Client: The site is mostly helical, with acidic and basic side chains flanking a small nonpolar patch. How does an antibody satisfy both charges and still cover that patch? The target is a bacterial NAD-dependent DNA ligase adenylation domain-containing protein.

Target sequence: MTLDSFFVETVDQDLKERIKRLRSIMLINSCIYYEMNENVITDHAWQAFADELADIQNKHPDHVKINWFDQYFEGWDGTSGYNLPLRDPWVYGKAEQILRYHKKEMQNAV

Starting antibody Fv: VH: EVQLVQSGAEVKKPGASVKVSCKASGYTSTDKYAYWVRQAPGQGLEWIGEIVIYSGETNFNEKFKSRATLTVDTSTSTAYLELSSLRSEDTAVYYCARGIGFAYWGQGTLVTVSS VL: DIQMTQSPSSLSASVGDRVTITCKASQNIEFLVAWFQQKPGKAPKGLIYSASTLQSGVPSRFSGSGSGTDFTLTISSLQPEDFATYYCQQNYDVPFTFGQGTKVEIK

Modelled complex:
């Protein structure tokens, strides 16, 4: 096994971790928007994250089976969070936690 | 790959308007926005605004909102910036840009405003 | 408005040098930074978006990193065609703002 083999495997994991992070960003912030009627990130930021996720998944179809909401992001074009599982216990719980922290931050900044 | 070709240089007097065109070729399905950016001589880059190509919805830098108009003609794949009530400080190279992360830029259109 | 501050304003380097340019945002912008190259008399060229994702056709000697407020563009081995001015840009919120630029000059 060469060092090159190790670096290739590391690159695959980094890309899958980026997809996982982006999917999580989409799930959480769509939940905040649709389920909680709130905003933490801007609409432009939401769309920028969505565009990157769609681009990466399109370019790397061999990296999209990561066992992290795979079926909901299959063929996802980044246009809306409508069909995402926003009431999944992990998604909803994280959304509440992040919204609570955001509101606390806004109070401290005033 | 997107290629952007802009209209030629313009010389205008204060108070006039200018309309810069930006024709795209090689469009991809992920290309949602046309952006407009300007650069005054020896200065940095300043975002003017954006238009969603298929809906015509716009967002502007507040600095330009009262004087700038963005349009798109999808039949010719051409975006337009019109800037009215020109002043000498509007002298700049005007760029259109498209693609994720402003990937593709037009060659620029020099607009000179002088009396 | 979100301010983007680049450092340094200019630098001199030789072919083969490792060049590092930094950009600081006035607030958390997650990783929504793009990097551009501009040569005299030419339009800007996109290099990187979302802090670290290379645009198509950009040589692998270019890389980007960072999140939150602190971002870095690195050229691992400077080539003659890399002498240019480099800009960062945030695309977290409108108006999208650019850093003031970093001029990379031949030593």
């Amino acid at each position: 096994m060469t060092l090159d083999s190790f670096f290739v495997e590391t690159v695959d994991q980094d890309l899958k971790e980026r997809i996982k992070r982006l999917r999580s960003i989409m799930l959480i912030n769509s939940c905040i928007y649709y389920e909680m009627n709130e905003n933490v990130i801007t609409d432009h930021a939401w769309q920028a994250f969505a565009d990157e996720l769609a681009d990466i998944q399109n370019k790397h179809p061999d990296h999209v089976k990561i066992n992290w909401f795979d079926q909901y992001f299959e063929g996802w074009d980044g246009t809306s969070g409508y069909n995402l599982p926003l009431r999944d216990p992990w998604v909803y719980g994280k959304a509440e936690q992040i919204l609570r922290y955001h509101k606390k931050e806004m109070q401290n900044a005033v | 790959e997107v290629q952007l070709v802009q209209s030629g240089a313009e010389v205008k007097k204060p108070g006039a308007s200018v309309k810069v065109s930006c024709k795209a070729s090689g469009y991809t399905s992920t290309d949602k926005y046309a952006y407009w950016v300007r650069q005054a001589p020896g200065q940095g880059l300043e975002w003017i605004g954006e238009i969603v190509i298929y809906s015509g919805e716009t967002n502007f830098n507040e600095k330009f909102k009262s004087r700038a108009t963005l349009t798109v003609d999808t039949s010719t794949s051409t975006a337009y910036l019109e800037l009215s009530s020109l002043r000498s400080e509007d002298t700049a190279v005007y760029y259109c840009a498209r693609g994720i992360g402003f990937a593709y830029w037009g060659q620029g259109t020099l607009v000179t405003v002088s009396s | 408005d979100i301010q983007m501050t680049q450092s340094p304003s200019s630098l001199s380097a030789s072919v083969g040098d490792r060049v590092t340019i930094t950009c600081k945002a006035s607030q958390n912008i997650e990783f929504l930074v793009a990097w551009f190259q501009q040569k005299p008399g030419k339009a800007p060229k996109g290099l990187i978006y979302s802090a670290s994702t290379l645009q198509s056709g950009v040589p692998s000697r270019f890389s980007g990193s960072g999140s939150g407020t602190d971002f870095t563009l690195t050229i691992s081995s400077l080539q003659p065609e890399d002498f240019a001015t480099y800009y960062c840009q945030q695309n977290y919120d409108v108006p999208f703002t650019f850093g003031q630029g970093t001029k990379v000059e031949i030593k």

Consultant: Every structure here is a prediction, and every verdict on binding is drawn from those models without any measurement. Numbering runs sequentially along each chain. Antibody residues are marked heavy or light.

Client: The first trial changes light serine 52 to tryptophan. That serine hydrogen-bonds to target Arg18.

Consultant: Predicted affinity is lower, and no reliable binding arrangement emerges. The large ring may fit poorly where a small hydroxyl meets the arginine.

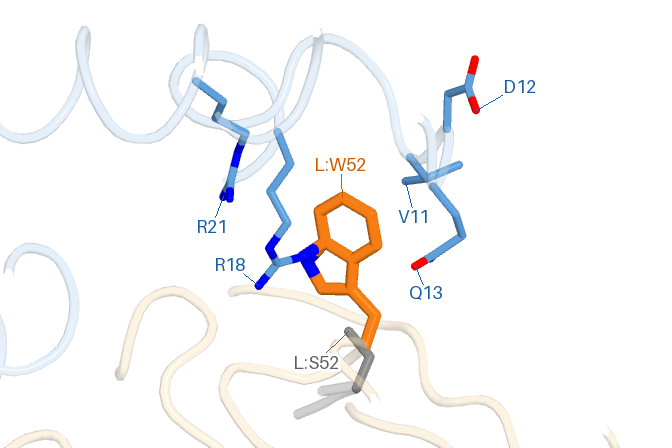
Light serine 52 to tryptophan near target Arg18 and Arg21, with the old side chain gray, the new one orange and target residues blue. These views use one predicted model apiece and draw its polar contacts as dashes; a bond that most other predictions lack is treated as absent in the text.

Client: What about heavy aspartate 31 to phenylalanine with light phenylalanine 31 to serine? The aspartate has no consistent contact, while light Phe31 lies against target Arg18, Arg21, Leu22, Ile25 and Phe49.

Consultant: The pair is predicted to be advantageous and becomes the current lead. Heavy Phe31 makes no lasting contact, light Ser31 only grazes target Phe49, and light Ser50 loses a backbone hydrogen bond to target Arg18. The contacts don't explain the gain.

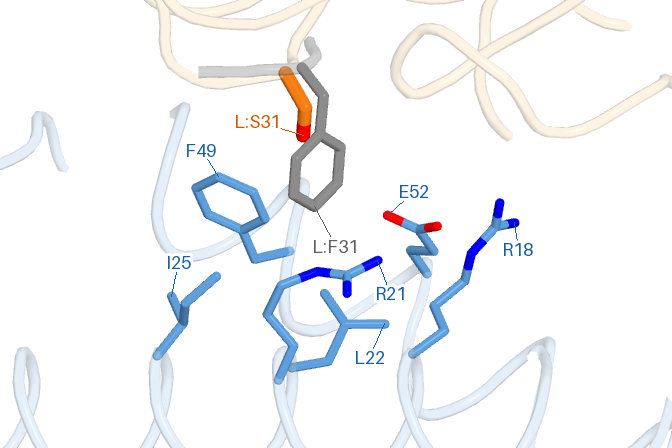
Light phenylalanine 31 to serine, with target Arg18, Arg21, Leu22, Ile25 and Phe49.

Client: And heavy glutamate 50 to leucine? The glutamate hydrogen-bonds to target His44.

Consultant: That is predicted to be severely damaging, leaving the complex uncertain. Leucine offers the histidine no polar partner, which may be why.

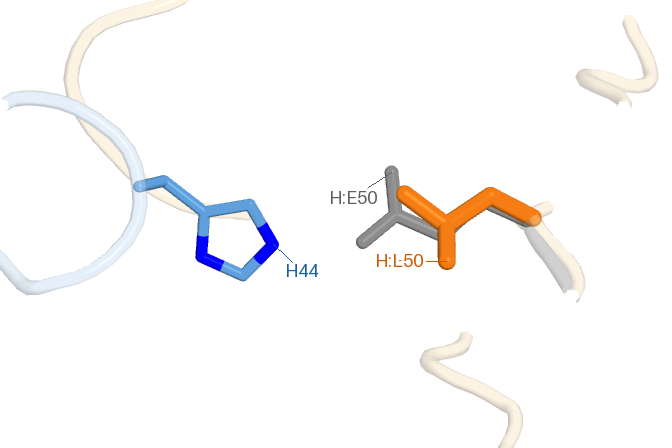
Heavy glutamate 50 to leucine, overlaid on the earlier complex beside target His44.

Client: Take light tyrosine 49 to serine, serine 50 to aspartate and threonine 53 to isoleucine. All three original residues contact target Glu52, and the tyrosine also hydrogen-bonds to target Asp55.

Consultant: Predicted affinity is higher, so all three enter the current lead. Light Ser49 hydrogen-bonds to target Glu52, and light Ile53 rests against target Arg18 and Glu52. Light Asp50 forms a salt bridge with target Arg21, which also gains a hydrogen bond from light Ser31. Pairing that arginine may outweigh the repulsion between light Asp50 and target Glu52, though no mutation can be credited alone.

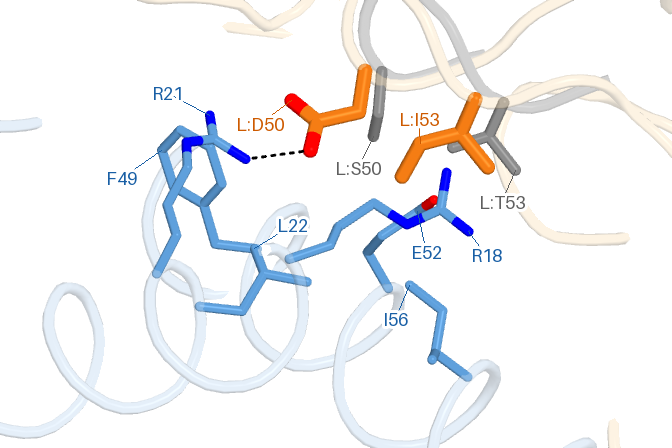
Light serine 50 to aspartate and threonine 53 to isoleucine, with target Arg18, Arg21 and Glu52.

Client: Suppose we change light isoleucine 53 to tyrosine and light phenylalanine 96 to histidine. The isoleucine touches target Arg18 and Glu52, and the phenylalanine touches target His44.

Consultant: Predicted affinity is much lower, with no dependable placement of the antibody. Extra bulk at the first position or extra polarity at the second could be responsible.

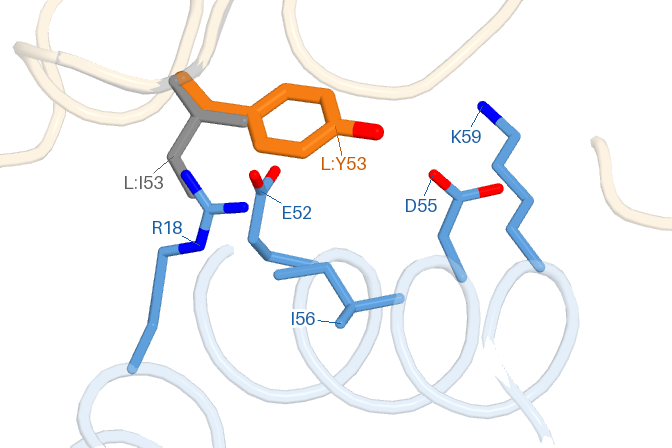
Light isoleucine 53 to tyrosine, overlaid on the earlier complex near target Arg18 and Glu52.

Client: How about light serine 49 to proline with light aspartate 50 to glycine? These give the hydrogen bond to target Glu52 and the salt bridge to target Arg21.

Consultant: Together they are predicted to be highly damaging, and the binding geometry is unresolved. Both polar groups disappear, and proline beside glycine may also reshape the backbone.

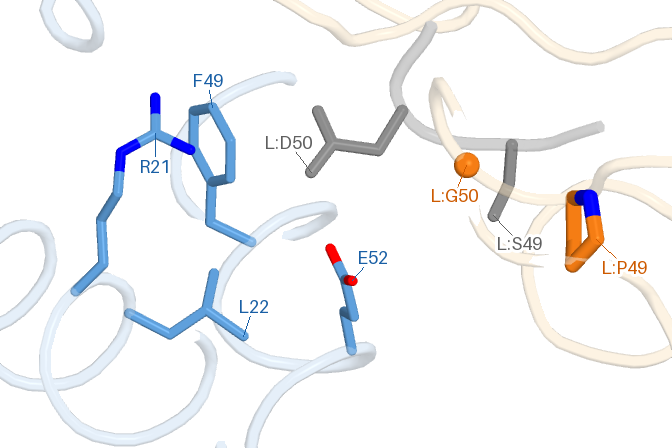
Light serine 49 to proline and aspartate 50 to glycine, with target Arg21 and Glu52.

Client: What happens with light serine 31 to phenylalanine? The serine now hydrogen-bonds to target Arg21.

Consultant: Restoring the starting residue gives much lower predicted affinity and no trustworthy complex. The ring fits in the starting design, but here it may crowd the new polar contacts around target Arg21.

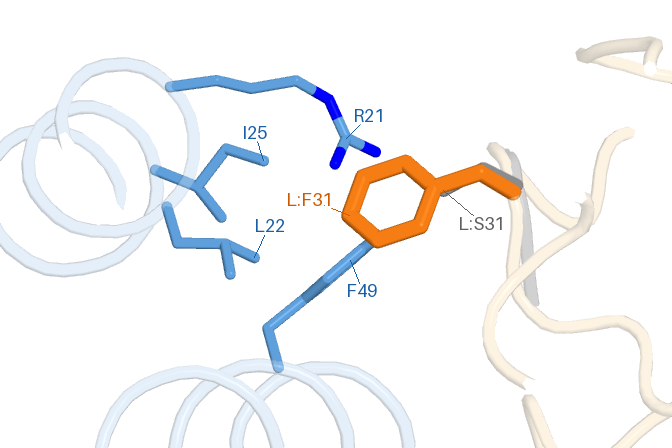
Light serine 31 to phenylalanine, overlaid on the earlier complex near target Arg21 and Phe49.

Client: Heavy tyrosine 33 to serine? The tyrosine only brushes target Gln47 and Asp51.

Consultant: It is predicted to be very damaging, and the antibody finds no convincing position. Such faint contacts don't explain that, although the tyrosine may support its loop.

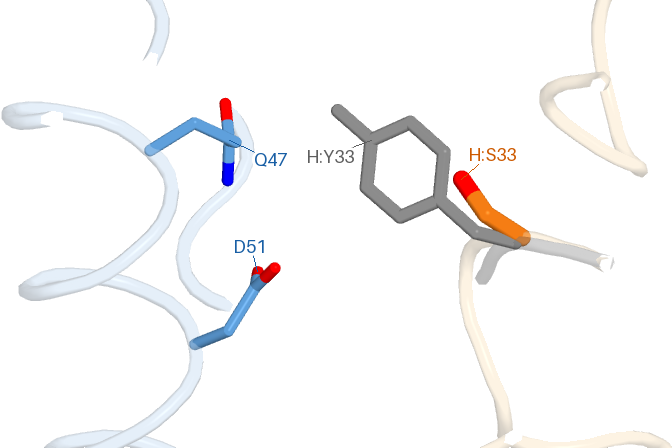
Heavy tyrosine 33 to serine, overlaid on the earlier complex by target Gln47 and Asp51.

Client: Consider heavy phenylalanine 31 to histidine, where the phenylalanine has no regular contact with the target.

Consultant: Predicted affinity is higher, and the current lead takes the histidine. It makes no regular contact either, so the interface offers no explanation.

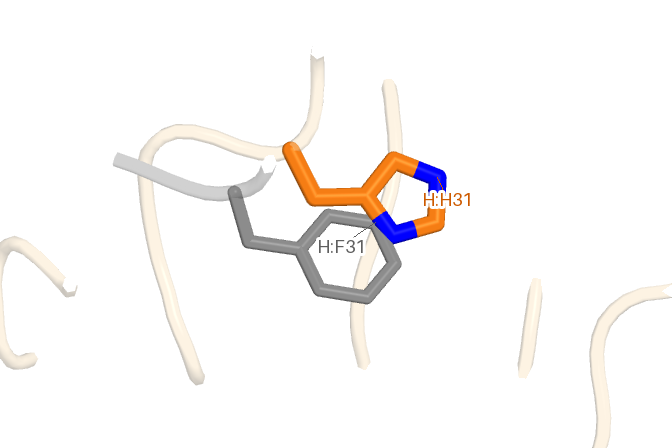
Heavy phenylalanine 31 to histidine, with no target residue close enough to draw.

Client: Another trial combines heavy tyrosine 33 to phenylalanine, heavy tyrosine 104 to glutamate and light aspartate 93 to glutamate. Heavy Tyr33 skims target Gln47 and Asp51, and heavy Tyr104 has no stable contact. Light Asp93 lies against target Thr42 and hydrogen-bonds to target His44.

Consultant: The combination is predicted to be strongly damaging. Neither new heavy residue holds a contact, and light Glu93 scarcely reaches target Thr42. Heavy Glu50 takes up a hydrogen bond to target His44, but the longer light-chain acid may fit poorly. The blame can't be divided.

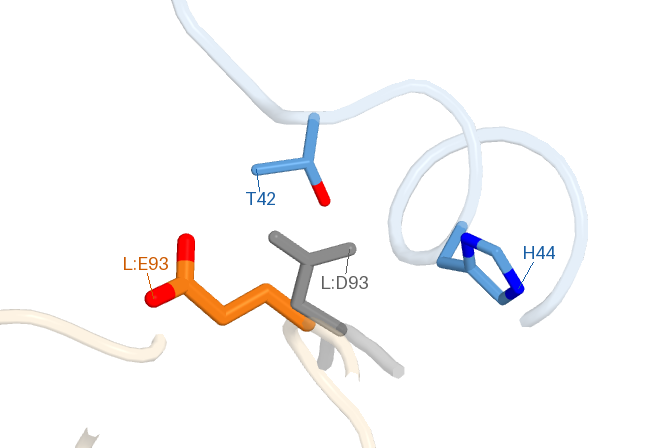
Light aspartate 93 to glutamate, with target Thr42 and His44.

Client: What of heavy glutamate 50 to glutamine? In the current lead, the glutamate only just reaches target His44.

Consultant: Predicted affinity is far lower, without a credible complex. Glutamine keeps the size and can still hydrogen-bond, so this result and the leucine one suggest that the negative charge matters.

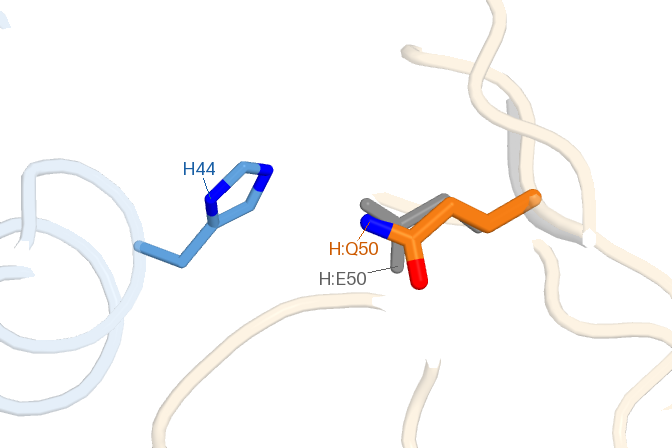
Heavy glutamate 50 to glutamine, overlaid on the earlier complex beside target His44.

Client: Light serine 31 to phenylalanine comes up again, now with heavy His31 present. The serine still hydrogen-bonds to target Arg21.

Consultant: Once more it is predicted to be severely damaging, with the placement in doubt. That supports a preference for a small polar residue in this setting.

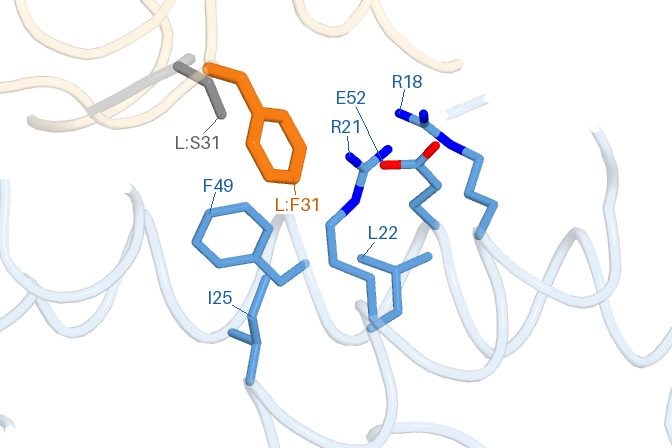
Light serine 31 to phenylalanine, with target Arg18, Arg21, Ile25 and Phe49.

Client: And light aspartate 50 to alanine? The aspartate pairs with target Arg21 but sits against the like-charged target Glu52.

Consultant: Predicted affinity is much lower, and no firm arrangement appears. Alanine removes both attraction and repulsion, so the salt bridge seems worth its cost.

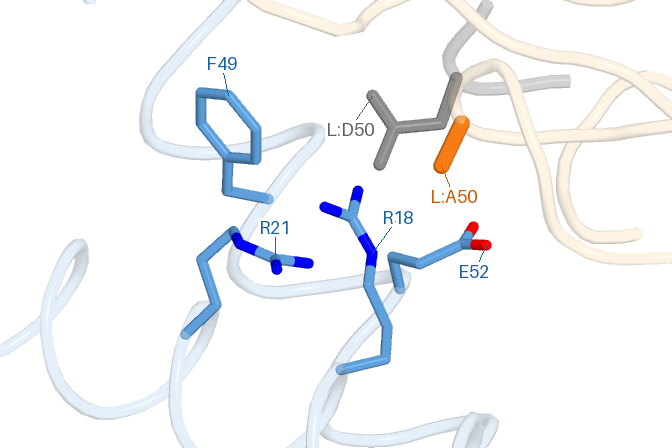
Light aspartate 50 to alanine, with target Arg21 and Glu52.

Client: How does heavy lysine 32 to arginine fare? The lysine starts out in a salt bridge with target Asp51, but now only grazes it and target Gln47.

Consultant: This mutation is predicted to be advantageous and joins the current lead. The arginine lies against both residues, restores the salt bridge and hydrogen-bonds to the backbone of target Asp77 and Gly78. Its broad guanidinium group probably serves more partners than lysine's amine can. At target His44, heavy Glu50 gains a hydrogen bond while light Asp93 loses one.

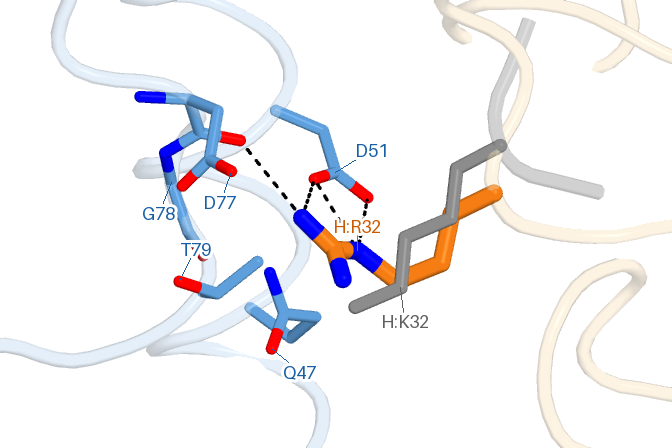
Heavy lysine 32 to arginine, with target Gln47, Asp51, Asp77 and Gly78.

Client: What about light leucine 32 to methionine? The leucine covers target Ala45, Ala48 and Phe49.

Consultant: Predicted affinity is far lower. Methionine covers the same patch, but the salt bridge from light Asp50 to target Arg21 disappears, as does the bond from heavy Arg32 to target Asp77. The longer, unbranched side chain may shift how the antibody sits.

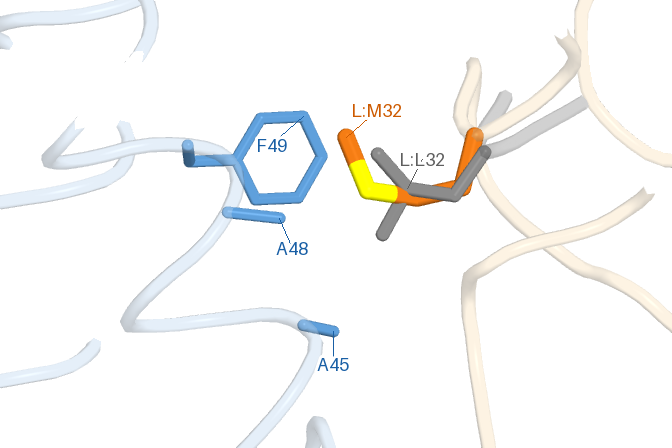
Light leucine 32 to methionine, with target Ala45, Ala48 and Phe49.

Client: Take heavy tyrosine 27 to phenylalanine, light serine 31 to alanine and light isoleucine 53 to glutamine. The tyrosine hydrogen-bonds to target Asn58, the serine does so to target Arg21, and the isoleucine rests on target Arg18.

Consultant: This set is predicted to be very damaging. Light Gln53 keeps its contact and adds a hydrogen bond to target Arg18, but heavy Phe27 and light Ala31 hold no contacts. Losing two hydroxyls plausibly costs more than the new bond returns.

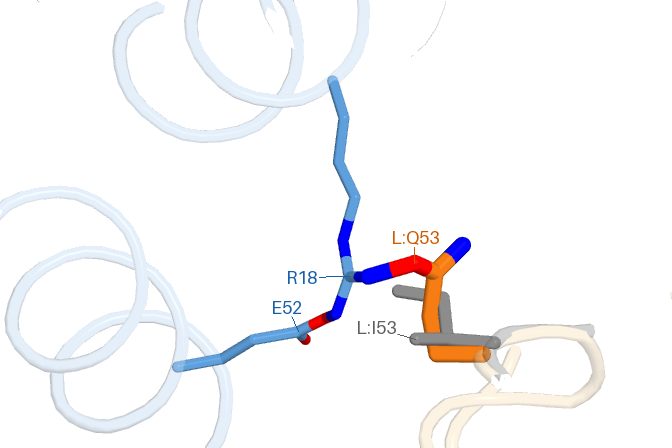
Light isoleucine 53 to glutamine, with target Arg18 and Glu52.

Client: And light leucine 32 to arginine, again replacing the cover over target Ala45, Ala48 and Phe49?

Consultant: Here predicted affinity is much lower, although arginine keeps those contacts and adds a salt bridge to target Glu52. Together with methionine, it suggests that this patch prefers a compact, branched hydrophobic side chain.

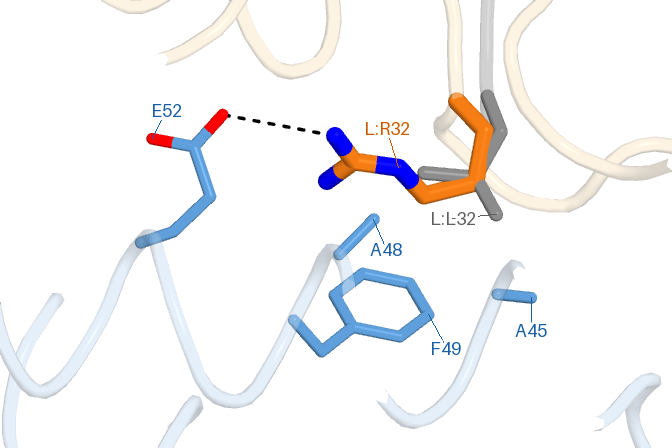
Light leucine 32 to arginine, with target Ala45, Ala48, Phe49 and Glu52.

Client: What about light asparagine 91 to aspartate? The asparagine makes only glancing contact with target His44 and Ala48.

Consultant: It is predicted to be highly damaging, and the modelled complex is unreliable. A charge may be costly beside the nonpolar patch, though the contacts can't establish that.

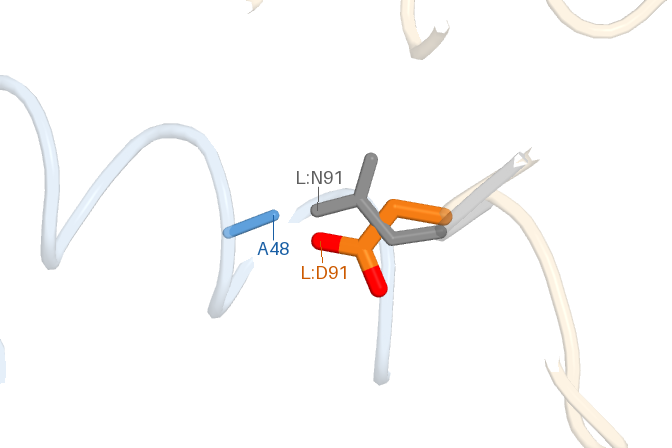
Light asparagine 91 to aspartate, overlaid on the earlier complex near target Ala48.

Client: Which design comes out best overall?

Consultant: The one completed by heavy lysine 32 to arginine. It also carries heavy His31 and light Ser31, Ser49, Asp50 and Ile53. Its predicted affinity is far higher than the starting design's, and its interface is modelled with confidence.

Final antibody Fv: VH: EVQLVQSGAEVKKPGASVKVSCKASGYTSTHRYAYWVRQAPGQGLEWIGEIVIYSGETNFNEKFKSRATLTVDTSTSTAYLELSSLRSEDTAVYYCARGIGFAYWGQGTLVTVSS VL: DIQMTQSPSSLSASVGDRVTITCKASQNIESLVAWFQQKPGKAPKGLISDASILQSGVPSRFSGSGSGTDFTLTISSLQPEDFATYYCQQNYDVPFTFGQGTKVEIK

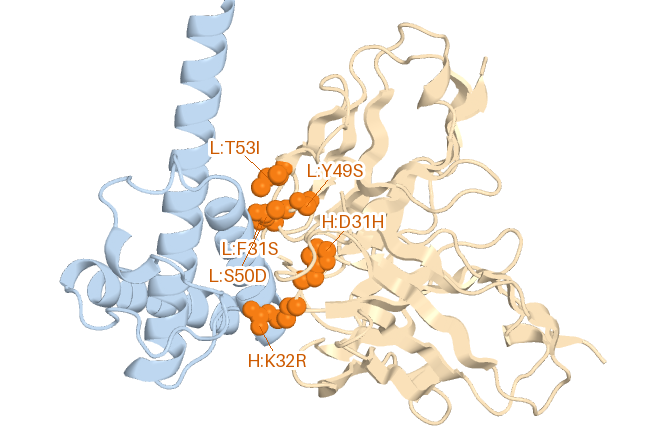
The whole final complex, with the target pale blue, the antibody pale orange and side chains that differ from the start as orange spheres.

Client: So what does this target want from a binder?

Consultant: The predictions favor charged partners on both sides of a snug hydrophobic contact. That means arginine at heavy 32 for target Asp51 and the nearby loop backbone, and glutamate at heavy 50 for target His44. Target Arg21 is best served by aspartate at light 50 with a small hydroxyl at light 31. In between, leucine at light 32 suits target Ala45, Ala48 and Phe49.

The best model also relies on heavy Tyr33 against target Gln47, heavy Ile100 along target Asp51, Glu52 and Asp55, and light Tyr92 against target Ile41, Thr42 and Ala45. Light Val94 and Phe96 flank target His44. The predictions argue against neutralizing either acid at position 50, shrinking heavy Tyr33, lengthening light Leu32 or putting an acid at light 91. They also disfavor tryptophan at light 52 and, once target Arg21 is paired, phenylalanine at light 31.